The surface this binder covers, on a thioredoxin family protein, centres on an exposed tryptophan beside the CxxC motif typical of the family, and extends over neighbouring loops and short stretches of helix. The binder is a nanobody of 126 residues, numbered sequentially along the chain rather than by an antibody scheme. Every structure here is computed, and every binding outcome is inferred from those structures, with nothing measured.

Target sequence: MNVGIVFFGASWCRPCKAAWPLTQRMAEEFGVALDYVDVEYGDNRANDVTAIPTVRAYDEHGDMVAEIRGNVSQGQLDAFFGELS

Starting nanobody: EVQLVESGGGLVQAGDSLRLSCTASGRIPRRAAMAWFRQAPGKEREFVSVIILKFNYTDYADSVRGRFSISADSAKNTVYLQMNSLKPEDTAVYYCAVGEIRGGKDPYEEDAYDHWGQGTQVTVSS

Backbone model:
Amino acid sequence: MNVGIVFFGASWCRPCKAAWPLTQRMAEEFGVALDYVDVEYGDNRANDVTAIPTVRAYDEHGDMVAEIRGNVSQGQLDAFFGELS
Amino acid sequence: EVQLVESGGGLVQAGDSLRLSCTASGRIPRRAAMAWFRQAPGKEREFVSVIILKFNYTDYADSVRGRFSISADSAKNTVYLQMNSLKPEDTAVYYCAVGEIRGGKDPYEEDAYDHWGQGTQVTVSS
């Protein structure tokens, strides 16, 4: 399954600052595309985000197939990326 | 204009718990940050805790993490600070603050906040 990963955060979000480099390393390791979306700007994908940080995987049709909401640790990322294979 | 009134301060002994309340005179938007700051004698005012309802976001200063808990009741326009395991070092005037977080404002900094309460004194004796 071809997926794209989106990390939703904000510049002031201290947990996001910790989670972003972990997410970057995992995306690189699995060879998948990763975007950063700041929830304060007008990206439509952020419209229904209710926790930060949030990490989502979208398939080639734009459907969300996996999500970590609000608690993005290495263990959560391991499980999240494990679901994509 | 939003007015903020803190209550719940007092004199307690080390190890006690205390709950502070901050009630706003008008509706607080869900995007608003609601925060507690404190100022101890002879020190600069410092960040204690923040809540932002839109993002289910809470955070704490390291000195209070695990002991203090912030929550909000949006129906009552009220934010709470539950303070457990109080120490003499927690003695301070506690201030409630509200601000809309836009355009790179940092909710951990005082300048993000447009409205401030008058403060409530918390004194923790040893």

At the start, the binder's I52 and Y57 (CDR2) and I101 and P107 (CDR3) gather around the target's W12. Binder Y57 also meets target C13, P15 and I52, and hydrogen bonds to the backbone of R14. Binder F55 rests on target V39 and I52, and binder Y108 on target R14. Note that both chains have an I52.

Each variant changes the binder and is compared with the best design so far. Its changes carry forward only if it does better.

Real talk, is F55V+P107D+Y108W bad news for binding? Prediction: yes, binding suffers badly. The model cannot place this variant reliably. Valine offers target V39 and I52 less surface than phenylalanine does, aspartate puts a charge where proline meets target W12, and tryptophan adds bulk beside target R14. Any of these could be responsible.

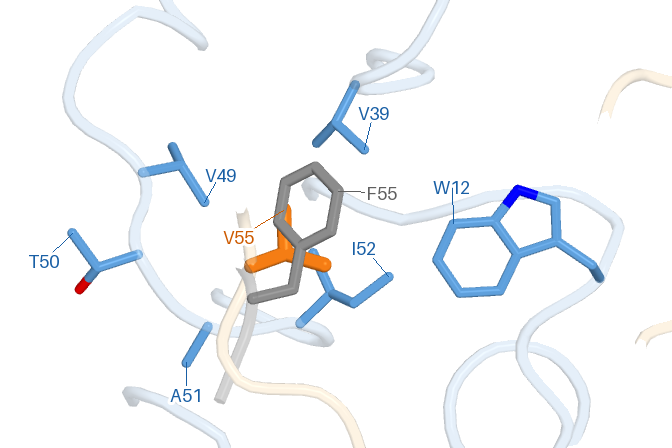
F55V near target V39 and I52, with the old side chain in gray, the new one in orange and target residues in blue. Only one of the repeated predictions is pictured each time, with dashes for its possible hydrogen bonds; the text follows the consensus of the predictions, so the two can differ.

Is binding better after Y57R+Y108S, or not? Prediction: not, it's far worse. No dependable pose emerges. Both binder tyrosines lie against the target's stretch from W12 to P15, and this variant swaps their rings for a flexible cation and a small polar group. Losing that much flat contact surface is a plausible cause.

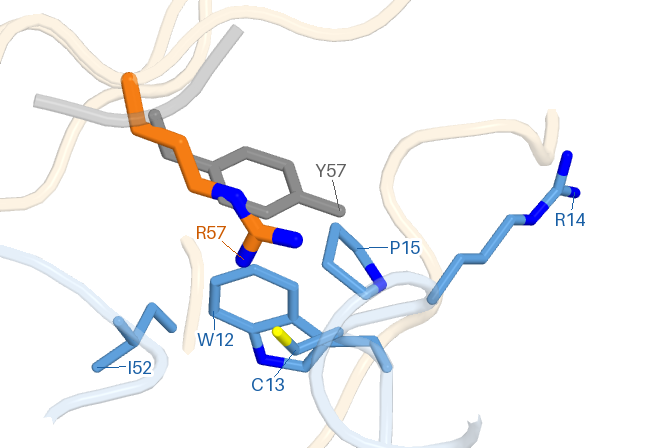
Y57R, laid onto the earlier design's pose, with target W12, C13, R14 and P15.

How would you characterise the impact of F55Q+Y57F on the bound state? Prediction: the bound state is strongly destabilised. Its geometry becomes uncertain. Glutamine brings a polar amide to the greasy patch of target V39 and I52, while phenylalanine at 57 keeps the ring but drops the hydroxyl that can bond to the target backbone. This variant cannot separate the two effects.

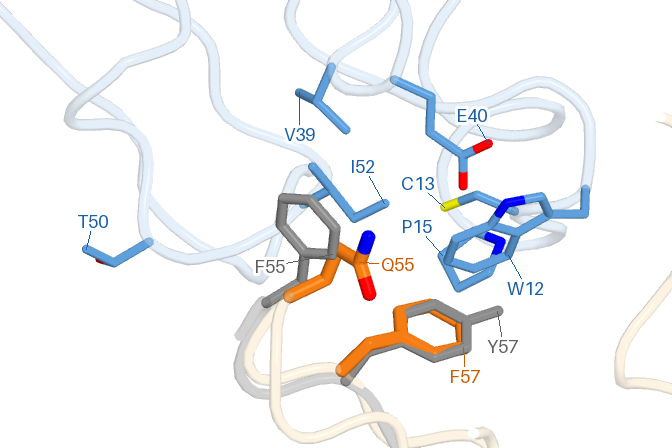
Y57F and F55Q with target W12, P15, V39 and I52.

Real talk, is F55T+I101H bad news for binding? Prediction: yes, very bad. The model finds no convincing arrangement. Threonine probably covers target V39 and I52 poorly, and histidine is a more polar neighbour for target W12 than isoleucine, so two hydrophobic contacts may weaken together.

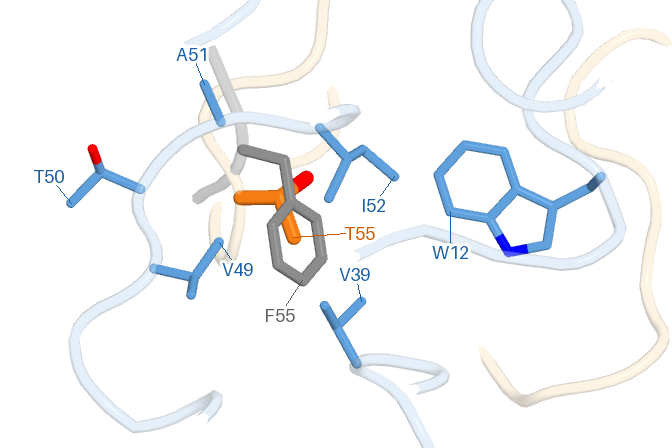
F55T beside target V39, V49 and I52.

Is binding better after N56D+G103P, or not? Prediction: better, yes. In CDR2, N56 only grazes target T50, whereas D56 sits against target A51 and forms a salt bridge with target R69. In CDR3, G103 brushes target E40, whereas P103 rests on target Y41. Binder F55 also gains a backbone-to-backbone hydrogen bond with target I52.

Pairing opposite charges and stiffening a loop with proline could both help, though their shares are unknown. This is now the best design so far.

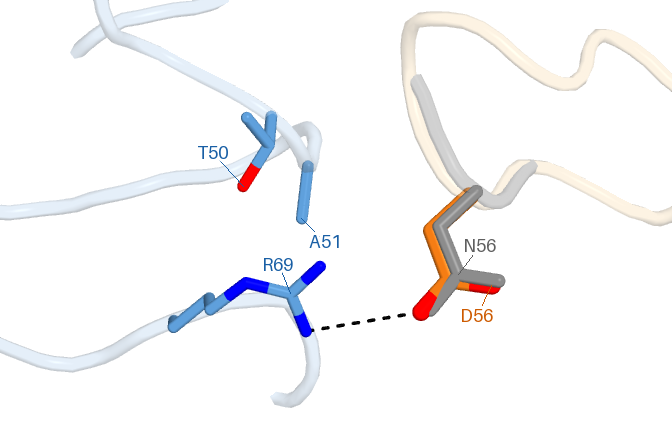
N56D with target T50, A51 and R69.

How would you characterise the impact of D56E+I101W+R102N on the bound state? Prediction: the bound state is destabilised. E56 keeps the salt bridge to target R69 but loses the contact with A51. W101 leans on target E40 and hydrogen bonds to it, where isoleucine only skims W12 and E40. However, N102 lacks the backbone hydrogen bond that R102 makes to E40, and binder F55 loses its bond to target I52. The longer acid may shift CDR2, but the CDR3 changes could matter as much.

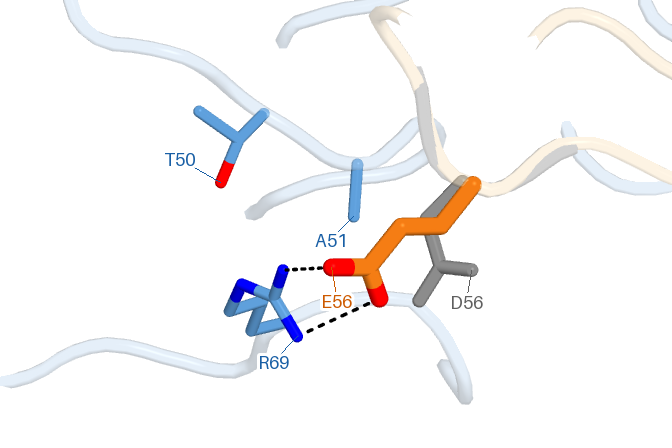
D56E with target T50, A51 and R69.

Real talk, is Y57R+K105R bad news for binding? Prediction: yes, binding falls sharply. The complex has no trustworthy pose. K105R is a conservative swap at a CDR3 position that hardly reaches target W12, so suspicion falls on Y57R, which removes the ring lying across target W12, C13, P15 and I52.

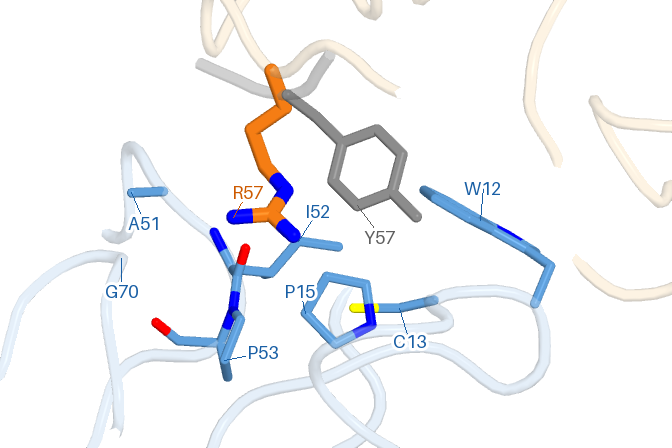
Y57R, laid onto the earlier design's pose, with target W12, C13, P15 and I52.

Is binding better after Y57F+P103A, or not? Prediction: not better, about the same. F57 still meets target W12, C13 and P15, while giving up the contact with target I52 and the hydrogen bond to R14. A103 meets target Y41 as proline does. The ring at 57 seems to matter more than its hydroxyl, which points to F55Q as the likelier problem in F55Q+Y57F, although the backgrounds differ. Y57 and P103 stay.

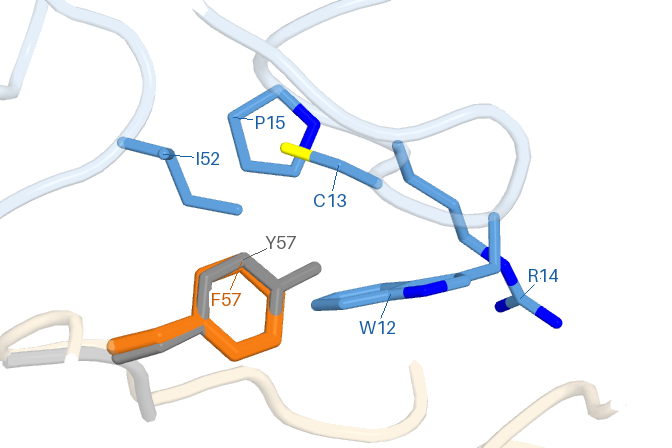
Y57F with target W12, C13, R14 and P15.

How would you characterise the impact of R31I+A33L+D106K on the bound state? Prediction: the bound state is stabilised. Positions 31 and 33, in CDR1, make no lasting target contact before or after. K106 in CDR3 lightly touches target S11 and W12, where aspartate just reaches W12.

The larger differences lie elsewhere. Binder K54 gains hydrogen bonds to the backbone of target N47 and V49, and F55 gains contact with V49. Binder Y57 lets go of target P15 and the R14 backbone, bonding to the W12 backbone instead, and Y108 leaves R14. The nanobody appears to settle differently, though the contacts don't reveal which change causes this. All three carry forward in the new best design so far.

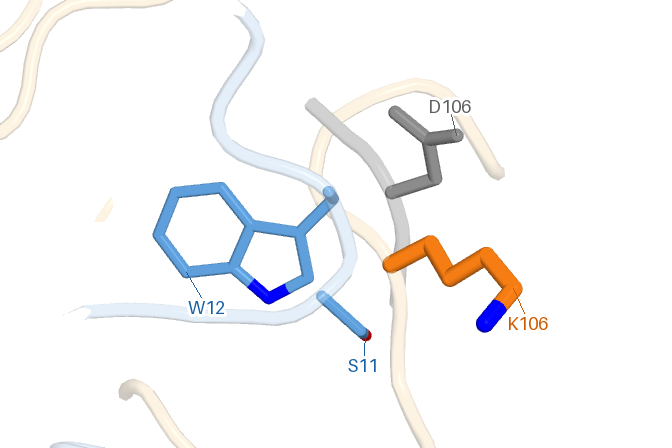
D106K beside target S11 and W12.

Real talk, is Y57G+P107K bad news for binding? Prediction: yes, binding suffers heavily. The model cannot settle on a pose. Glycine removes the whole side chain that meets target W12, C13 and I52, and lysine replaces a compact proline against W12. The tryptophan probably loses two supports at once.

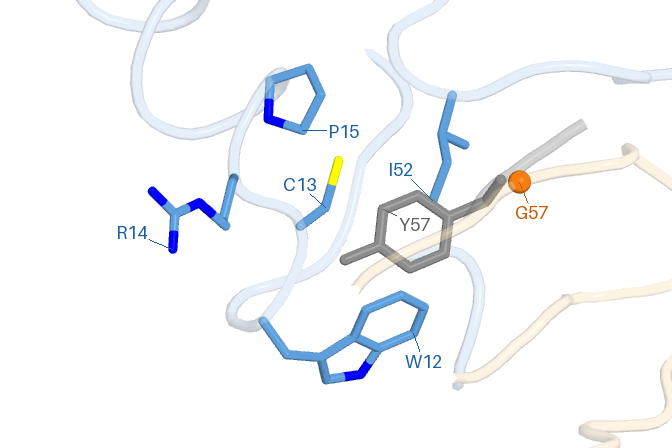
Y57G, laid onto the earlier design's pose, with target W12, C13 and I52.

Is binding better after I28L+R30S+D111S, or not? Prediction: not better, essentially unchanged. Binder positions 28 and 30 in CDR1 and 111 in CDR3 have no consistent contact with the target in either form, which fits the flat result.

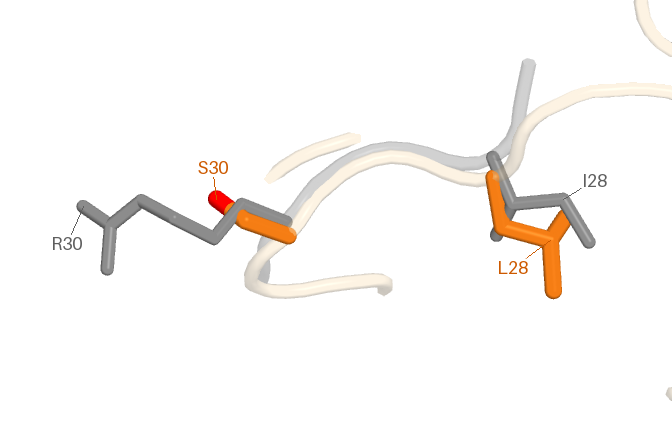
I28L and R30S, with no target residue close enough to draw.

How would you characterise the impact of I28L+D111S on the bound state? Prediction: the bound state is practically unaltered. Both positions again stay clear of the target. Since the result is similar with or without R30S, that arginine seems to contribute little. Neither variant is kept.

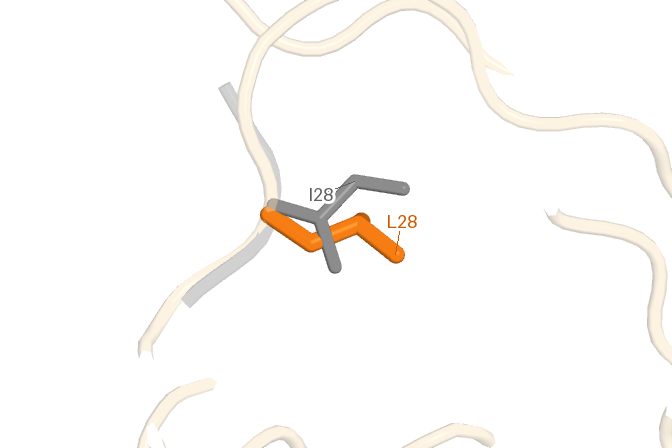
I28L, with no target residue near enough to appear.

Real talk, is F55W+D56S+P103F bad news for binding? Prediction: yes, binding drops a long way. W55 keeps target V39, V49, I52 and the backbone bond, but trades A51 for W12. S56 still meets target A51 and hydrogen bonds to the T50 backbone, but gives up the R69 salt bridge. F103 retains target Y41 and loses E40.

Binder K54 and Y57 also lose their hydrogen bonds to the target backbone. Larger rings may nudge the loops out of position, and the missing charge pair may add to the cost.

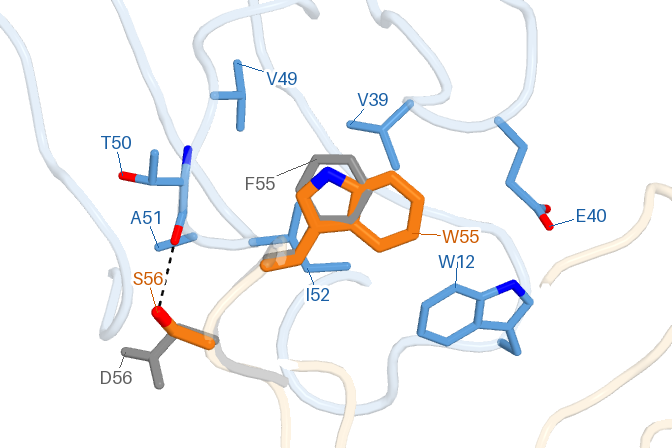
F55W and D56S with target W12, V39, V49, T50, A51 and I52.

Is binding better after R102Q+P107A, or not? Prediction: not, it's much worse. Q102 grazes target E40 as arginine does in the best design so far, A107 still meets target W12, and binder F55 loses its contact with target A51. Such small differences don't explain so large a fall. Lost proline rigidity, or lost positive charge near E40, might contribute.

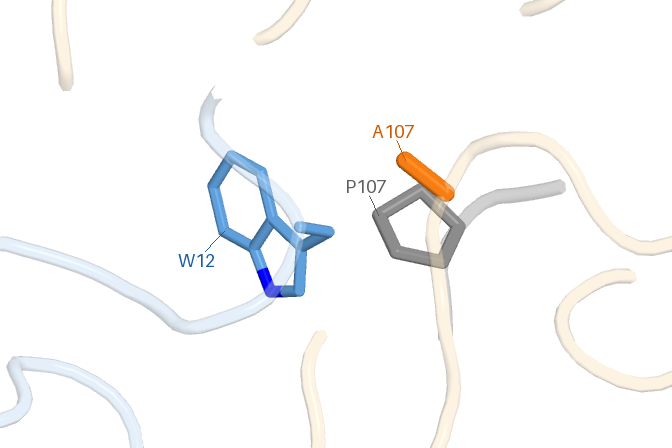
P107A beside target W12.

How would you characterise the impact of D59W+I101M+G104I on the bound state? Prediction: the bound state is severely destabilised. No reliable complex is found. Binder D59 lies at the fringe of target W12 and R14, and G104 at the fringe of E40, so large replacements may crowd the interface. Methionine also swaps the branched side chain against target W12 and E40 for a floppier one.

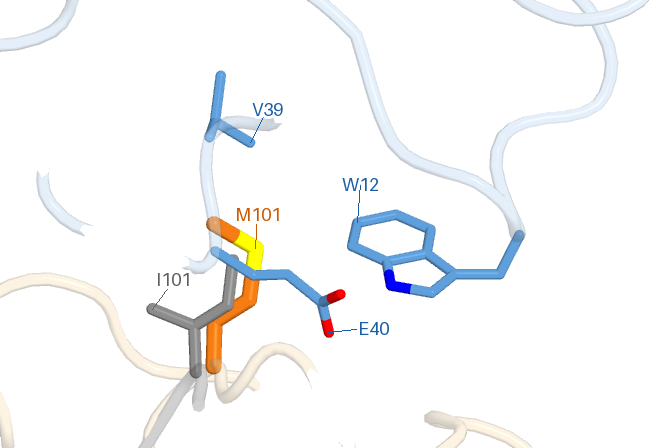
I101M, laid onto the earlier design's pose, with target W12, V39 and E40.

Real talk, is M34L+D111S bad news for binding? Prediction: no, it's neutral news. Neither binder position, in CDR1 and CDR3 respectively, holds a target contact before or after. Binder I101 loses its contact with target W12 at no evident cost, so that contact may be dispensable. The changes are not kept.

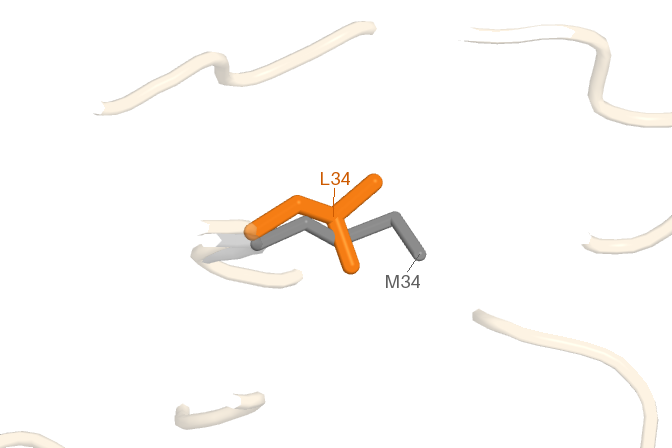
M34L, with no target residue within drawing range.

Is binding better after I52T+P103I+P107L, or not? Prediction: not, it's considerably worse. The pose is left unresolved. Threonine makes the binder's position 52 smaller and more polar against target W12. Replacing both prolines, one against target E40 and Y41 and the other against W12, could also loosen CDR3, even though the new residues are hydrophobic.

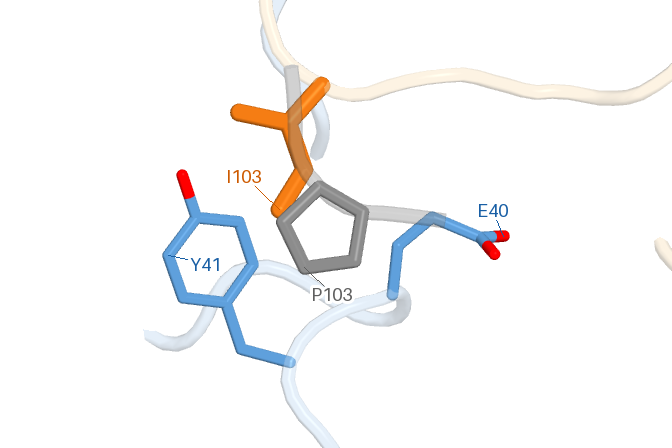
P103I with target E40 and Y41.

How would you characterise the impact of F55S+K105Y on the bound state? Prediction: the bound state is greatly destabilised. The model loses confidence in where the nanobody sits. Binder F55 spans target V39, V49, A51 and I52, a patch serine is too small to cover. That is the likelier cause, although tyrosine adds a ring where K105 only skims target W12 and E40.

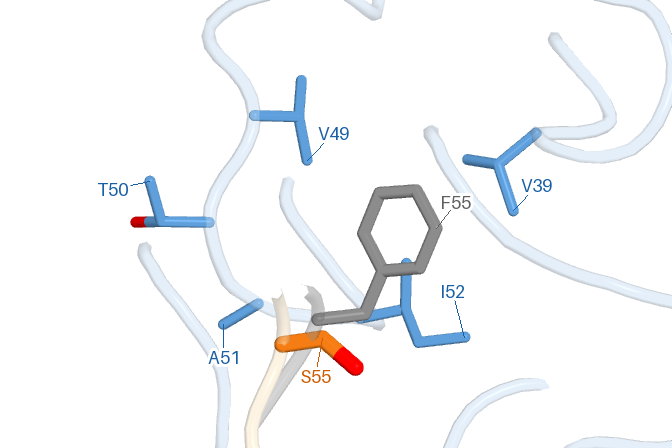
F55S, laid onto the earlier design's pose, with target V39, V49, A51 and I52.

Real talk, is D56G+Y57W bad news for binding? Prediction: yes, binding suffers a great deal. No credible pose results. Glycine removes the side chain that meets target A51 and pairs with R69. Tryptophan keeps position 57 aromatic, but may be too large for the space among target W12, C13 and I52.

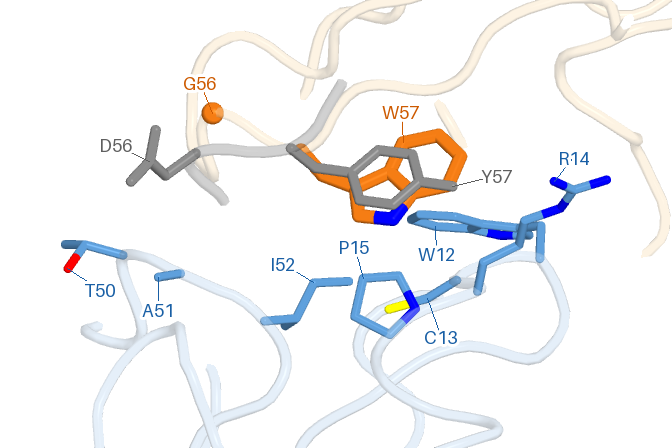
Y57W and D56G with target W12, C13, T50, A51 and I52.

The best design overall carries R31I+A33L+N56D+G103P+D106K. It is predicted to bind far better than the start, with moderate confidence in its modelled interface.

Final nanobody: EVQLVESGGGLVQAGDSLRLSCTASGRIPRIALMAWFRQAPGKEREFVSVIILKFDYTDYADSVRGRFSISADSAKNTVYLQMNSLKPEDTAVYYCAVGEIRPGKKPYEEDAYDHWGQGTQVTVSS

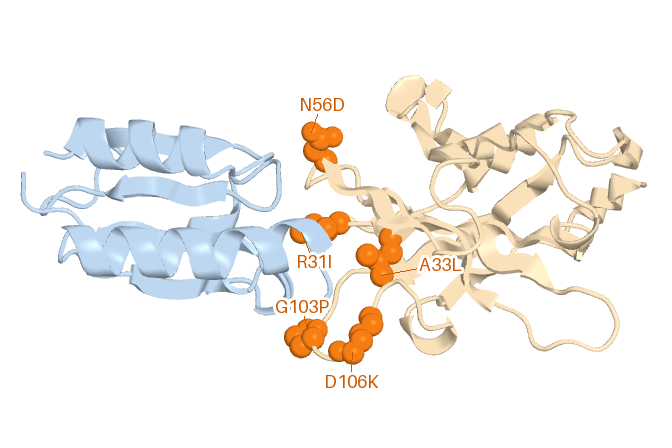
The final complex, with the target in pale blue, the binder in pale orange and side chains that differ from the start as orange spheres.

So what does this target want? Most of the evidence comes from combined changes, but the predictions favor an interface led by CDR2. They favor phenylalanine at binder 55 over target V39, V49, A51 and I52, and tyrosine at 57 against target W12 and C13, with phenylalanine tolerated there in one earlier variant. Between them, they favor a short acid at 56 facing target R69, while binder K54 hydrogen bonds to the backbone of target N47 and V49.

Around target W12, the predictions favor compact nonpolar side chains: the binder's I52, I101 and P107. Binder 103 suits a small residue, proline or perhaps alanine, against target Y41. In the framework, binder D62 forms a salt bridge with target R14 and R65 puts a like charge against that same residue, though neither position is varied here.

The predictions argue against shrinking or enlarging the rings at binder 55 and 57, removing the acid at 56, replacing P107, or adding bulk at 101, 103 and 104, since every variant that does so is expected to bind worse.